The binder covers a ridge on HspR, a putative heat shock protein from Microbacterium oxydans. The ridge is made of two stretches of helix and the loops beside them. One helix carries acidic and basic side chains close together, so it offers charge of both signs. The neighboring loop is small and polar, and greasy patches sit on either side of it. The binder is an antibody Fv, with a heavy chain (HC) and a light chain (LC). All the structures here, and every statement about how a swap affects binding, come from a prediction model and not from a lab bench.

Target sequence: MDSSAHTRPVYTMSIAAELLNLPPATLRLYERKGLIDPARTEGGTRRYSAEDIDRMRRIAELQTDGVNLTGIGHVMGLQDENAELRASLDRHEPR
Starting design, HC then LC: VH: EVKLDETGGGLVQPGRPMKLSCVASGFTVSEYPVNWVRQSPEKGLEWVAQIQQGDDSPETYYSDSVKGRFTISRDDSKSSVYLQMNNLRAEDMGIYYCTSNINGSIYWGQGTLVTVSA VL: DVVMTQTPLSLPVSLGDQASISCRSSQSLQREYSGASLHWYLQKPGQSPKLLIYKVSNRASGVPDRFSGSGSGTDFTLKISRVEAEDLGVYFCSQATFLPITFGGGTKLEIK

Here is the predicted structure of the unmutated complex.
Amino acid sequence: MDSSAHTRPVYTMSIAAELLNLPPATLRLYERKGLIDPARTEGGTRRYSAEDIDRMRRIAELQTDGVNLTGIGHVMGLQDENAELRASLDRHEPR
Amino acid sequence: EVKLDETGGGLVQPGRPMKLSCVASGFTVSEYPVNWVRQSPEKGLEWVAQIQQGDDSPETYYSDSVKGRFTISRDDSKSSVYLQMNNLRAEDMGIYYCTSNINGSIYWGQGTLVTVSA
Amino acid sequence: DVVMTQTPLSLPVSLGDQASISCRSSQSLQREYSGASLHWYLQKPGQSPKLLIYKVSNRASGVPDRFSGSGSGTDFTLKISRVEAEDLGVYFCSQATFLPITFGGGTKLEIK
């Protein structure tokens, strides 16, 4: 019903990095490469949602598959499209 | 064609330093992690260190057995990865390989032999 | 660290035999987005290891279809359906799901 909690940007960089067991510099690298776009406070400080953390976990796992960060952006895009298409087919296909 | 070519091994006395080089060709070395793995009769294959992708202060990781003594680094202009080994011990003896996973193809160099002998 | 236990240590065969090598990890290698980074290598005398199987079951380029990999979680198997002379050497499993990357102790495939 309400998914706004998952997308609400509440986590600091230090907390997000700790939850992911990644250096904060890695989170900045992901942002610099355009793989995530975290929210900012009025003072310019980054805030991450649970969705942002889940995306960064996916990036980190895909790096172990030998895909560079540019390629990871493409892979994640295709995975997201595949999930949307499969969900659409399930809703459309009565039996 | 992807290639990795290790050099710099040889005979070294305990406590002395040695620097290994890995020249990479056929891929951009800053875009993929590069690992050093060593092989000895006593311990088999043992991961030593990794330098992550990234062109600005890439993250580095070390096995507990070498942490504080070894430093992995990269020079992008020379397409090279280095392993600076300080305070070498008999247990560091073996063949050292550089290796990288590039889009599901995992490449290894031919290796360079490090012998630690008094 | 993830401990990789490989059995048998030595596997004597006749040419044309089926061979099977087991690899067990001390914890699950499965991950949500990428699965298990469990790989198999063959090392021939005087050579570096060469990739045979990538991520449990995917044959590397140029690897014949008599090689197959299977398994999940903590238990993994490499099978050779009909051993040829070029298959002799030492086989290693490896996990790269977690750092440190860890390797099995090796299985020497040799003639009876």
């Amino acid at each position: 019903m309400d998914s706004s909690a998952h997308t609400r940007p509440v986590y600091t960089m230090s907390i997000a990095a700790e939850l992911l067991n990644l250096p904060p510099a890695t989170l900045r690298l992901y942002e610099r490469k355009g793989l995530i776009d975290p929210a900012r406070t009025e003072g310019g400080t980054r805030r991450y949602s649970a969705e942002d953390i889940d995306r960064m976990r996916r990036i980190a796992e895909l790096q172990t598959d030998g895909v560079n960060l540019t390629g990871i952006g493409h892979v994640m895009g295709l995975q997201d499209e595949n999930a949307e298409l499969r969900a659409s087919l399930d809703r459309h296909e009565p039996r | 064609e992807v290639k990795l070519d290790e050099t710099g091994g040889g005979l070294v006395q305990p406590g002395r330093p040695m620097k290994l080089s890995c020249v990479a060709s056929g891929f951009t070395v800053s875009e993929y992690p590069v690992n050093w793995v060593r092989q000895s009769p006593e311990k088999g294959l043992e991961w030593v260190a990794q330098i992550q992708q990234g062109d600005d202060s890439p993250e580095t990781y070390y096995s507990d057995s070498v942490k504080g003594r070894f430093t992995i680094s990269r020079d992008d202009s020379k397409s090279s990865v280095y392993l600076q080994m300080n305070n070498l011990r008999a247990e560091d003896m073996g063949i050292y390989y550089c290796t990288s996973n590039i889009n599901g193809s995992i490449y290894w160099g031919q290796g360079t032999l490090v012998t630690v002998s008094a | 660290d993830v401990v990789m236990t490989q059995t048998p240590l030595s596997l004597p065969v006749s040419l044309g035999d089926q061979a099977s090598i087991s690899c067990r990890s001390s914890q699950s290698l499965q991950r949500e987005y990428s699965g298990a980074s469990l790989h198999w290598y063959l090392q021939k005398p005087g050579q570096s290891p060469k990739l045979l199987i990538y991520k449990v079951s995917n044959r590397a380029s140029g690897v014949p279809d008599r090689f197959s990999g299977s398994g999940s979680g903590t238990d993994f198997t490499l099978k050779i359906s009909r051993v040829e002379a070029e298959d002799l050497g030492v086989y290693f499993c490896s996990q790269a799901t977690f750092l440190p990357i860890t390797f099995g102790g090796g299985t020497k495939l040799e003639i009876k």

Residues are numbered sequentially along each chain. In the starting model, the LC sat over the charged helix. Its Arg31, Tyr33 and Ser34 gathered around the target's Arg58, Glu61 and Thr64, while LC Lys55 formed a salt bridge with the target's Asp65. The HC covered the loop at the target's Gly66 and Asn68, and reached out to Leu69 and Pro23. Each trial below was compared with the incumbent, the best design up to that point.

Trial 1 made two swaps in the first LC loop: arginine 31 to leucine and tyrosine 33 to arginine. The pair ranked lower than the starting design, which stayed the incumbent. Arg31 had packed against the target's Glu61 and hydrogen-bonded to Thr64; Leu31 packed on both but lost the hydrogen bond. Arg33 kept its backbone hydrogen bond to Glu61 but brought a positive charge close to the target's Arg58. That repulsion is a plausible cost, though the trial can't separate the two swaps.

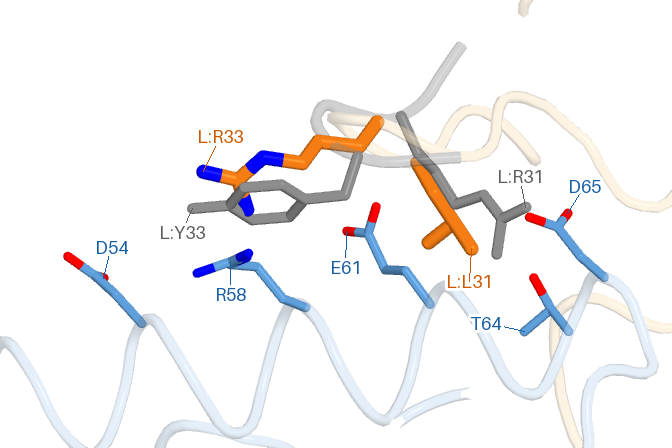
LC arginine 31 to leucine and tyrosine 33 to arginine, with the old side chains in gray, the new ones in orange, and the target's Asp54, Arg58, Glu61, Thr64 and Asp65 in blue. Here and below, any dashes link polar atoms that lie close in one sampled model; a bond that most other predictions lack is treated as absent in the text.

Trial 2 tested one of those positions alone, with LC arginine 31 to tyrosine. It is expected to be a weaker binder, so the incumbent stood. Tyr31 still packed on the target's Glu61 and hydrogen-bonded to Thr64, and it even added packing on Thr64. What it lacked was arginine's positive charge, which probably matters beside an acidic residue.

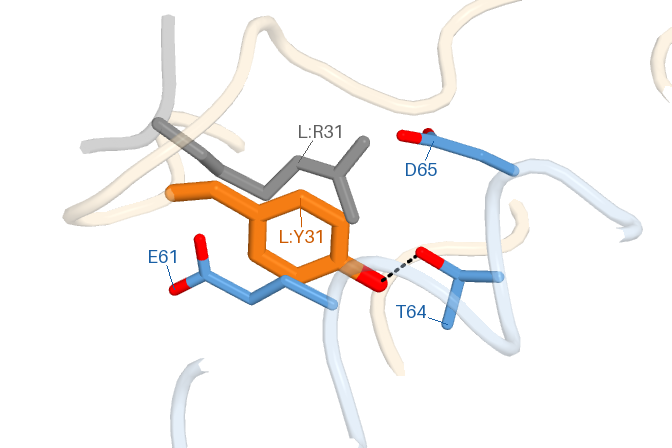
LC arginine 31 to tyrosine, beside the target's Glu61, Thr64 and Asp65.

Trial 3 went back to the other position, with LC tyrosine 33 to glutamine. The predicted effect was negative, and the incumbent was kept. Tyr33 had packed on the target's Arg58 and Glu61. Gln33 held on to Arg58 and to the backbone hydrogen bond with Glu61, but no longer packed on Glu61. Losing the aromatic ring is the likeliest reason.

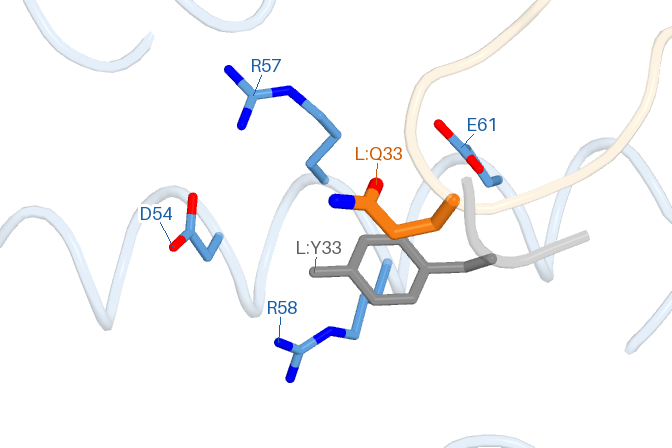
LC tyrosine 33 to glutamine, with the target's Asp54, Arg57, Arg58 and Glu61.

Trial 4 moved to the second HC loop and cut a side chain short: glutamine 53 to alanine. The swap ranked level with the incumbent, which was retained. Gln53 had packed on the target's Leu69 and hydrogen-bonded to its backbone, whereas Ala53 only grazed Leu29. Those contacts seem to have added little to predicted binding, although LC Arg31 also picked up a salt bridge with Asp65 that may have made up for them.

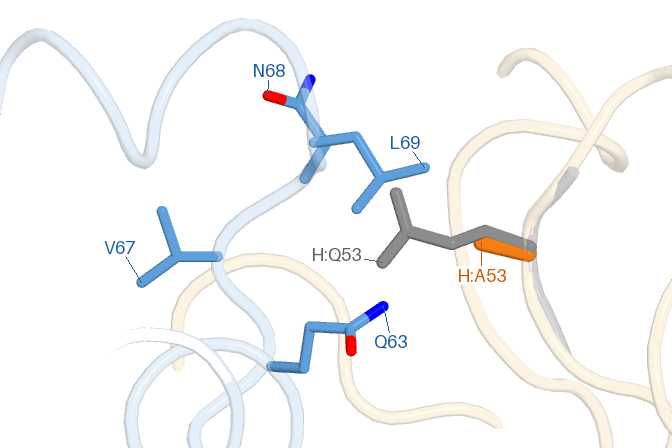
HC glutamine 53 to alanine, near the target's Gln63, Val67, Asn68 and Leu69.

Trial 5 swapped LC tyrosine 33 to histidine. This version is expected to be a stronger binder, and it became the new incumbent. His33 kept the packing on the target's Arg58 and Glu61 and the backbone hydrogen bond to Glu61. It also packed on Arg57 and gained a hydrogen bond to Asp54. Histidine is both aromatic and polar, which would suit a surface where acidic and basic side chains sit together.

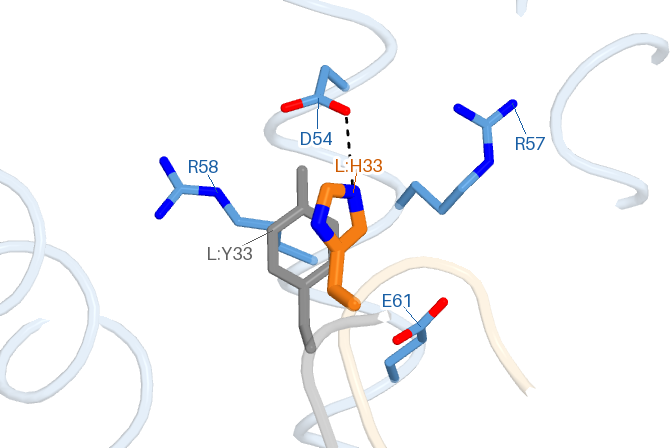
LC tyrosine 33 to histidine, among the target's Asp54, Arg57, Arg58 and Glu61.

Trial 6, built on the His33 design, swapped HC glutamine 53 to tyrosine. It ranked lower, and the incumbent held. On paper the new residue did more: Tyr53 packed on the target's Leu29, Gln63 and Leu69 and hydrogen-bonded to Gln63, where Gln53 had touched only Leu69. The contacts don't explain the drop.

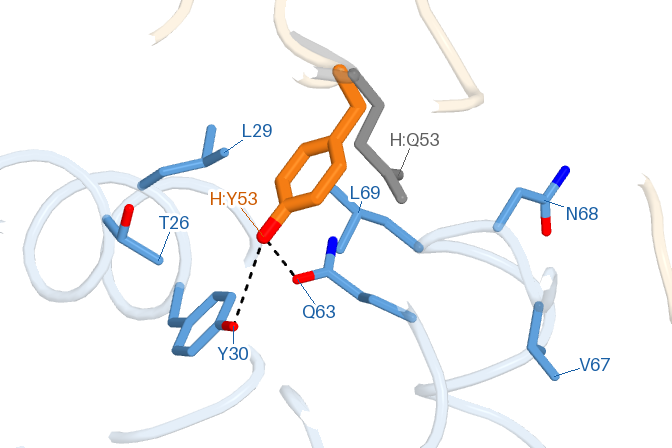
HC glutamine 53 to tyrosine, with the target's Thr26, Leu29, Tyr30, Gln63, Val67, Asn68 and Leu69.

Trial 7 turned to the third HC loop, with asparagine 103 to methionine. There was no real predicted change, so the incumbent carried on. Asn103 met the target through a backbone-to-backbone hydrogen bond with Gly66. Met103 kept that bond and added packing on Val67. The side chain here appears to matter less than the backbone.

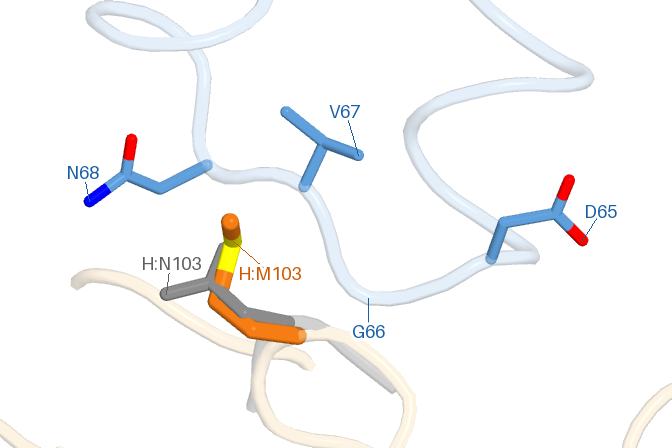
HC asparagine 103 to methionine, over the target's Asp65, Gly66, Val67 and Asn68.

Trial 8 swapped HC proline 33, in the first HC loop, to phenylalanine. The swap is predicted to stabilize the complex, and the design carrying it became the incumbent. Pro33 had made no lasting contact with the target, while Phe33 packed on Gln63 and Thr64. A larger, aromatic side chain probably covers surface that proline left bare.

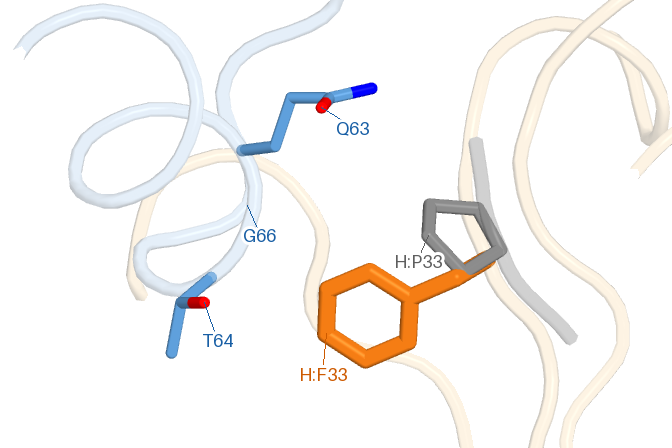
HC proline 33 to phenylalanine, facing the target's Gln63, Thr64 and Gly66.

Trial 9 combined HC aspartate 55 to phenylalanine with LC serine 34 to valine. Together they gave a predicted loss, and the incumbent stayed. Position 55 had no steady contact with the target before or after. Val34 kept its packing and backbone hydrogen bond to the target's Glu61, but lost the hydrogen bond made by serine's side chain. Losing that polar group beside an acidic residue may have hurt, though Phe55 can't be ruled out as the cause.

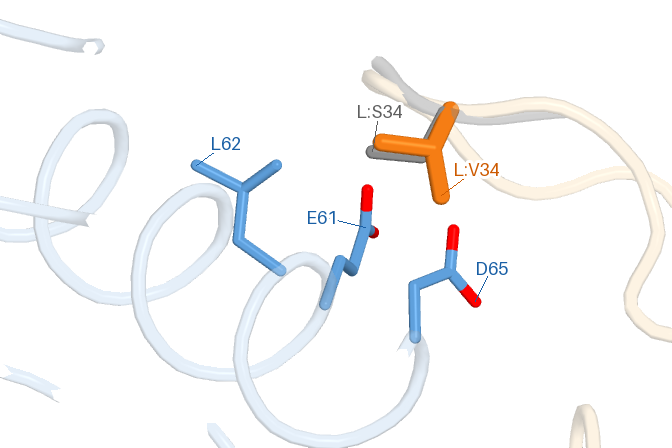
LC serine 34 to valine, with the target's Glu61, Leu62 and Asp65.

Trial 10 filled a small spot in the third HC loop: glycine 104 to phenylalanine. The result is expected to be a weaker binder, leaving the incumbent in place. Gly104 had only brushed the target's Asp65. Phe104 packed on Asp65 and Val67 and formed a backbone-to-backbone hydrogen bond with Asp65, yet HC Phe33 lost its packing on Gln63 and HC Asn101 its packing on Gly66. The added bulk probably disturbed its neighbors.

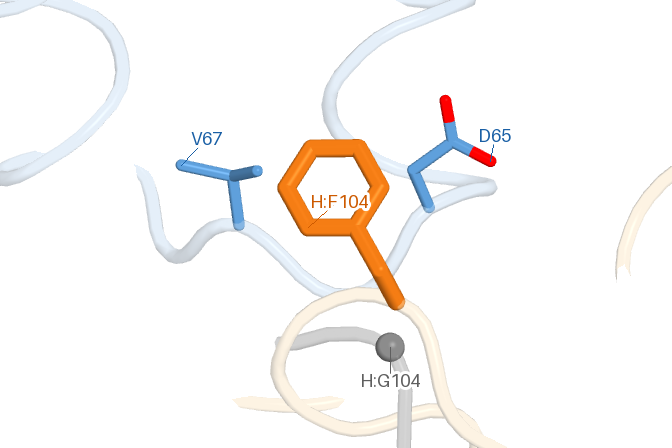
HC glycine 104 to phenylalanine, against the target's Asp65 and Val67.

Trial 11 swapped LC tyrosine 54, a framework residue, to methionine. The predicted effect was negative, and the incumbent was unchanged. Tyr54 had hydrogen-bonded to the backbone of the target's Asp65; Met54 packed on Asp65 instead. A flexible, nonaromatic side chain seems to be a poor stand-in for the ring.

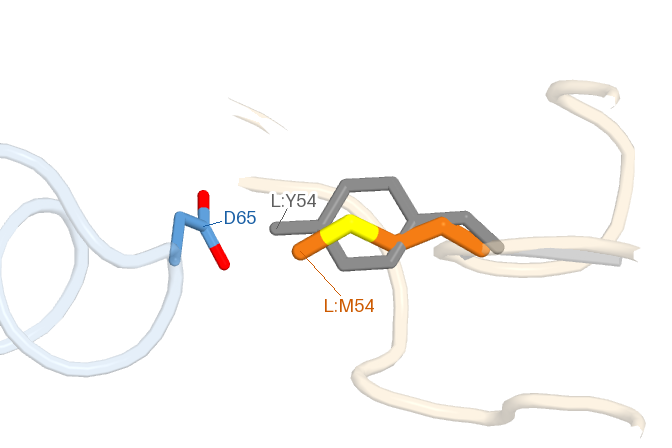
LC tyrosine 54 to methionine, beside the target's Asp65.

Trial 12 swapped HC glutamate 59, at the edge of the interface, to threonine. It ranked about even with the incumbent, which was kept. Glu59 had packed on the target's Pro23, while Thr59 made only glancing contact with Pro23, Ala25 and Thr26. The glutamate's packing was probably worth little to begin with.

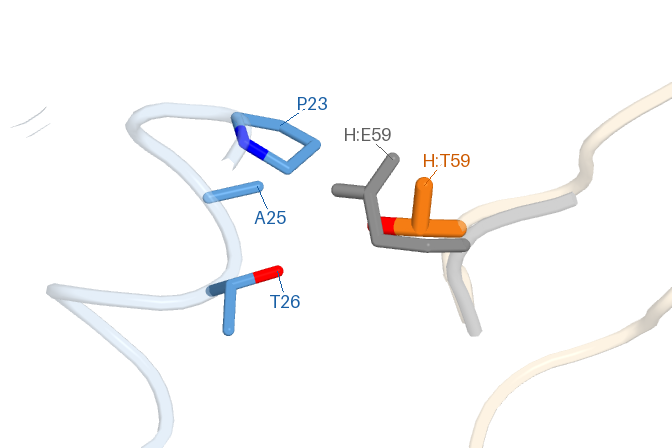
HC glutamate 59 to threonine, near the target's Pro23, Ala25 and Thr26.

Trial 13 swapped HC isoleucine 102, in the third HC loop, to asparagine. It is predicted to destabilize the complex badly, and the incumbent remained. Ile102 had only skimmed the target's Gly66, so lost contact can't account for so large a drop. With Asn102, the model could no longer place the binder with any confidence. One inference is that the greasy isoleucine helps hold the loop in shape, a job that polar asparagine does poorly.

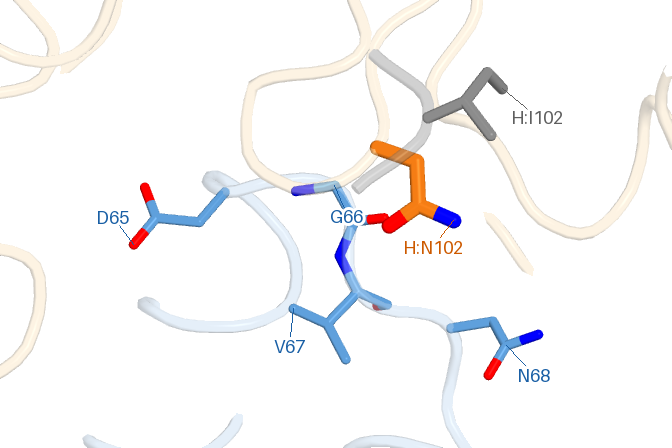
HC isoleucine 102 to asparagine, laid onto the earlier design's pose, with the target's Asp65, Gly66, Val67 and Asn68.

Trial 14 paired HC glutamine 53 to valine with LC tyrosine 54 to phenylalanine. The pair ranked higher and became the new incumbent. Gln53 had packed on the target's Gln63, Asn68 and Leu69 and hydrogen-bonded to the backbone of Val67 and Leu69; Val53 packed on Leu69 alone. Phe54 gave up tyrosine's hydrogen bond to the backbone of Asp65 but packed on that residue. Nearby, HC Gln52 gained packing on Leu29 and a hydrogen bond to Gln63. Val53 may do well because it is greasy and compact against Leu69, but the trial doesn't show which swap brought the gain.

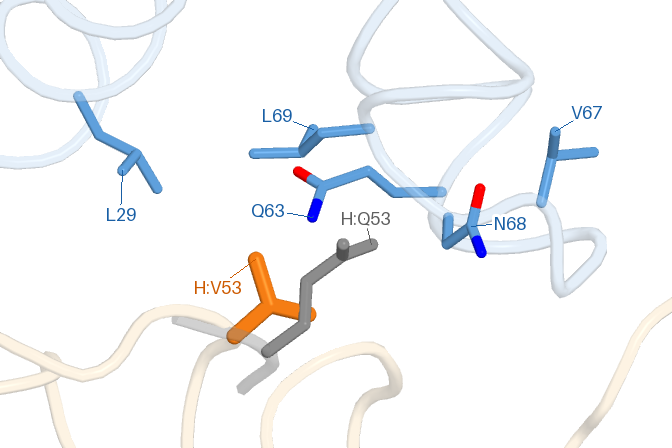
HC glutamine 53 to valine, with the target's Leu29, Gln63, Val67, Asn68 and Leu69.

Trial 15 joined HC asparagine 103 to tryptophan with LC glutamate 32 to isoleucine. The combination gave a predicted loss, so the incumbent stood. Trp103 kept the backbone bond to the target's Gly66 and packed on Val67 and Gly71. Ile32 still packed on Arg57 but could not form the salt bridge that Glu32 had made with it. Losing that charge pair is a likely cost, though the tryptophan may share the blame.

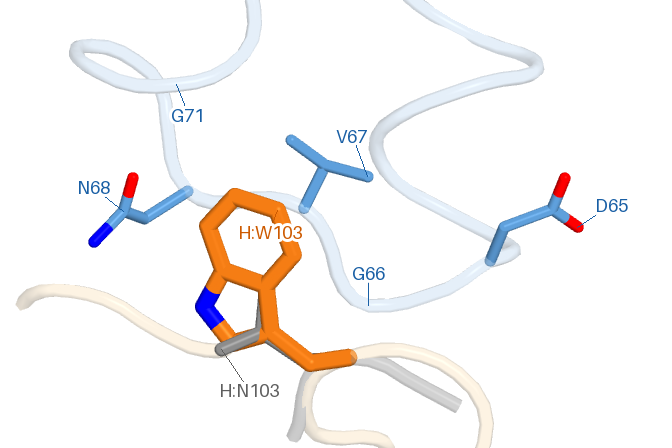
HC asparagine 103 to tryptophan, over the target's Asp65, Gly66, Val67, Asn68 and Gly71.

The best design overall was therefore the one from trial 14. It carries HC Phe33 and Val53 with LC His33 and Phe54, and is predicted to be a far stronger binder than the starting design.

Best design, HC then LC: VH: EVKLDETGGGLVQPGRPMKLSCVASGFTVSEYFVNWVRQSPEKGLEWVAQIQVGDDSPETYYSDSVKGRFTISRDDSKSSVYLQMNNLRAEDMGIYYCTSNINGSIYWGQGTLVTVSA VL: DVVMTQTPLSLPVSLGDQASISCRSSQSLQREHSGASLHWYLQKPGQSPKLLIFKVSNRASGVPDRFSGSGSGTDFTLKISRVEAEDLGVYFCSQATFLPITFGGGTKLEIK

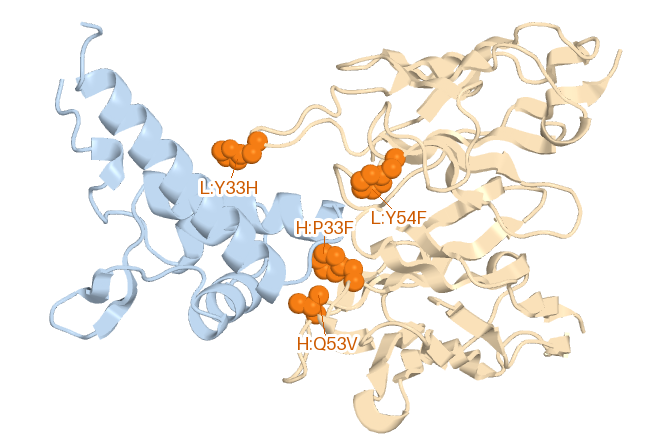
The whole final complex, with the target in pale blue, the binder in pale orange, and the side chains that differ from the start as orange spheres.

What does this target want from a binder? Along the charged helix, the predictions favor an LC loop that answers each charge. Position 31 did best as arginine, near the target's Glu61 and Asp65. Position 33 did best as histidine, ahead of tyrosine, with glutamine falling behind tyrosine; arginine also fell behind, though only alongside another swap. Glutamate 32 and serine 34 look worth keeping for their polar contacts with Arg57 and Glu61, but each was replaced only as part of a pair.

At LC 54, an aromatic side chain over Asp65 looks safest: methionine lost ground, while phenylalanine was part of a winning pair. On the HC side, phenylalanine at position 33 is favored for covering Gln63 and Thr64. Position 53 tolerated alanine, did worse with tyrosine, and accepted valine within that same pair, so a small or compact side chain seems the better choice.

Around the target's Gly66, the third HC loop appears to work mainly through its backbone and its shape. The predictions favor keeping glycine 104 small and isoleucine 102 greasy. Position 103 is more forgiving, at least of methionine, and position 59 can change with little effect. The main things to avoid are a positive charge facing Arg58, bulk at position 104, and the assumption that more contacts mean tighter predicted binding: tyrosine 53 and phenylalanine 104 both touched more of the target and still ranked lower.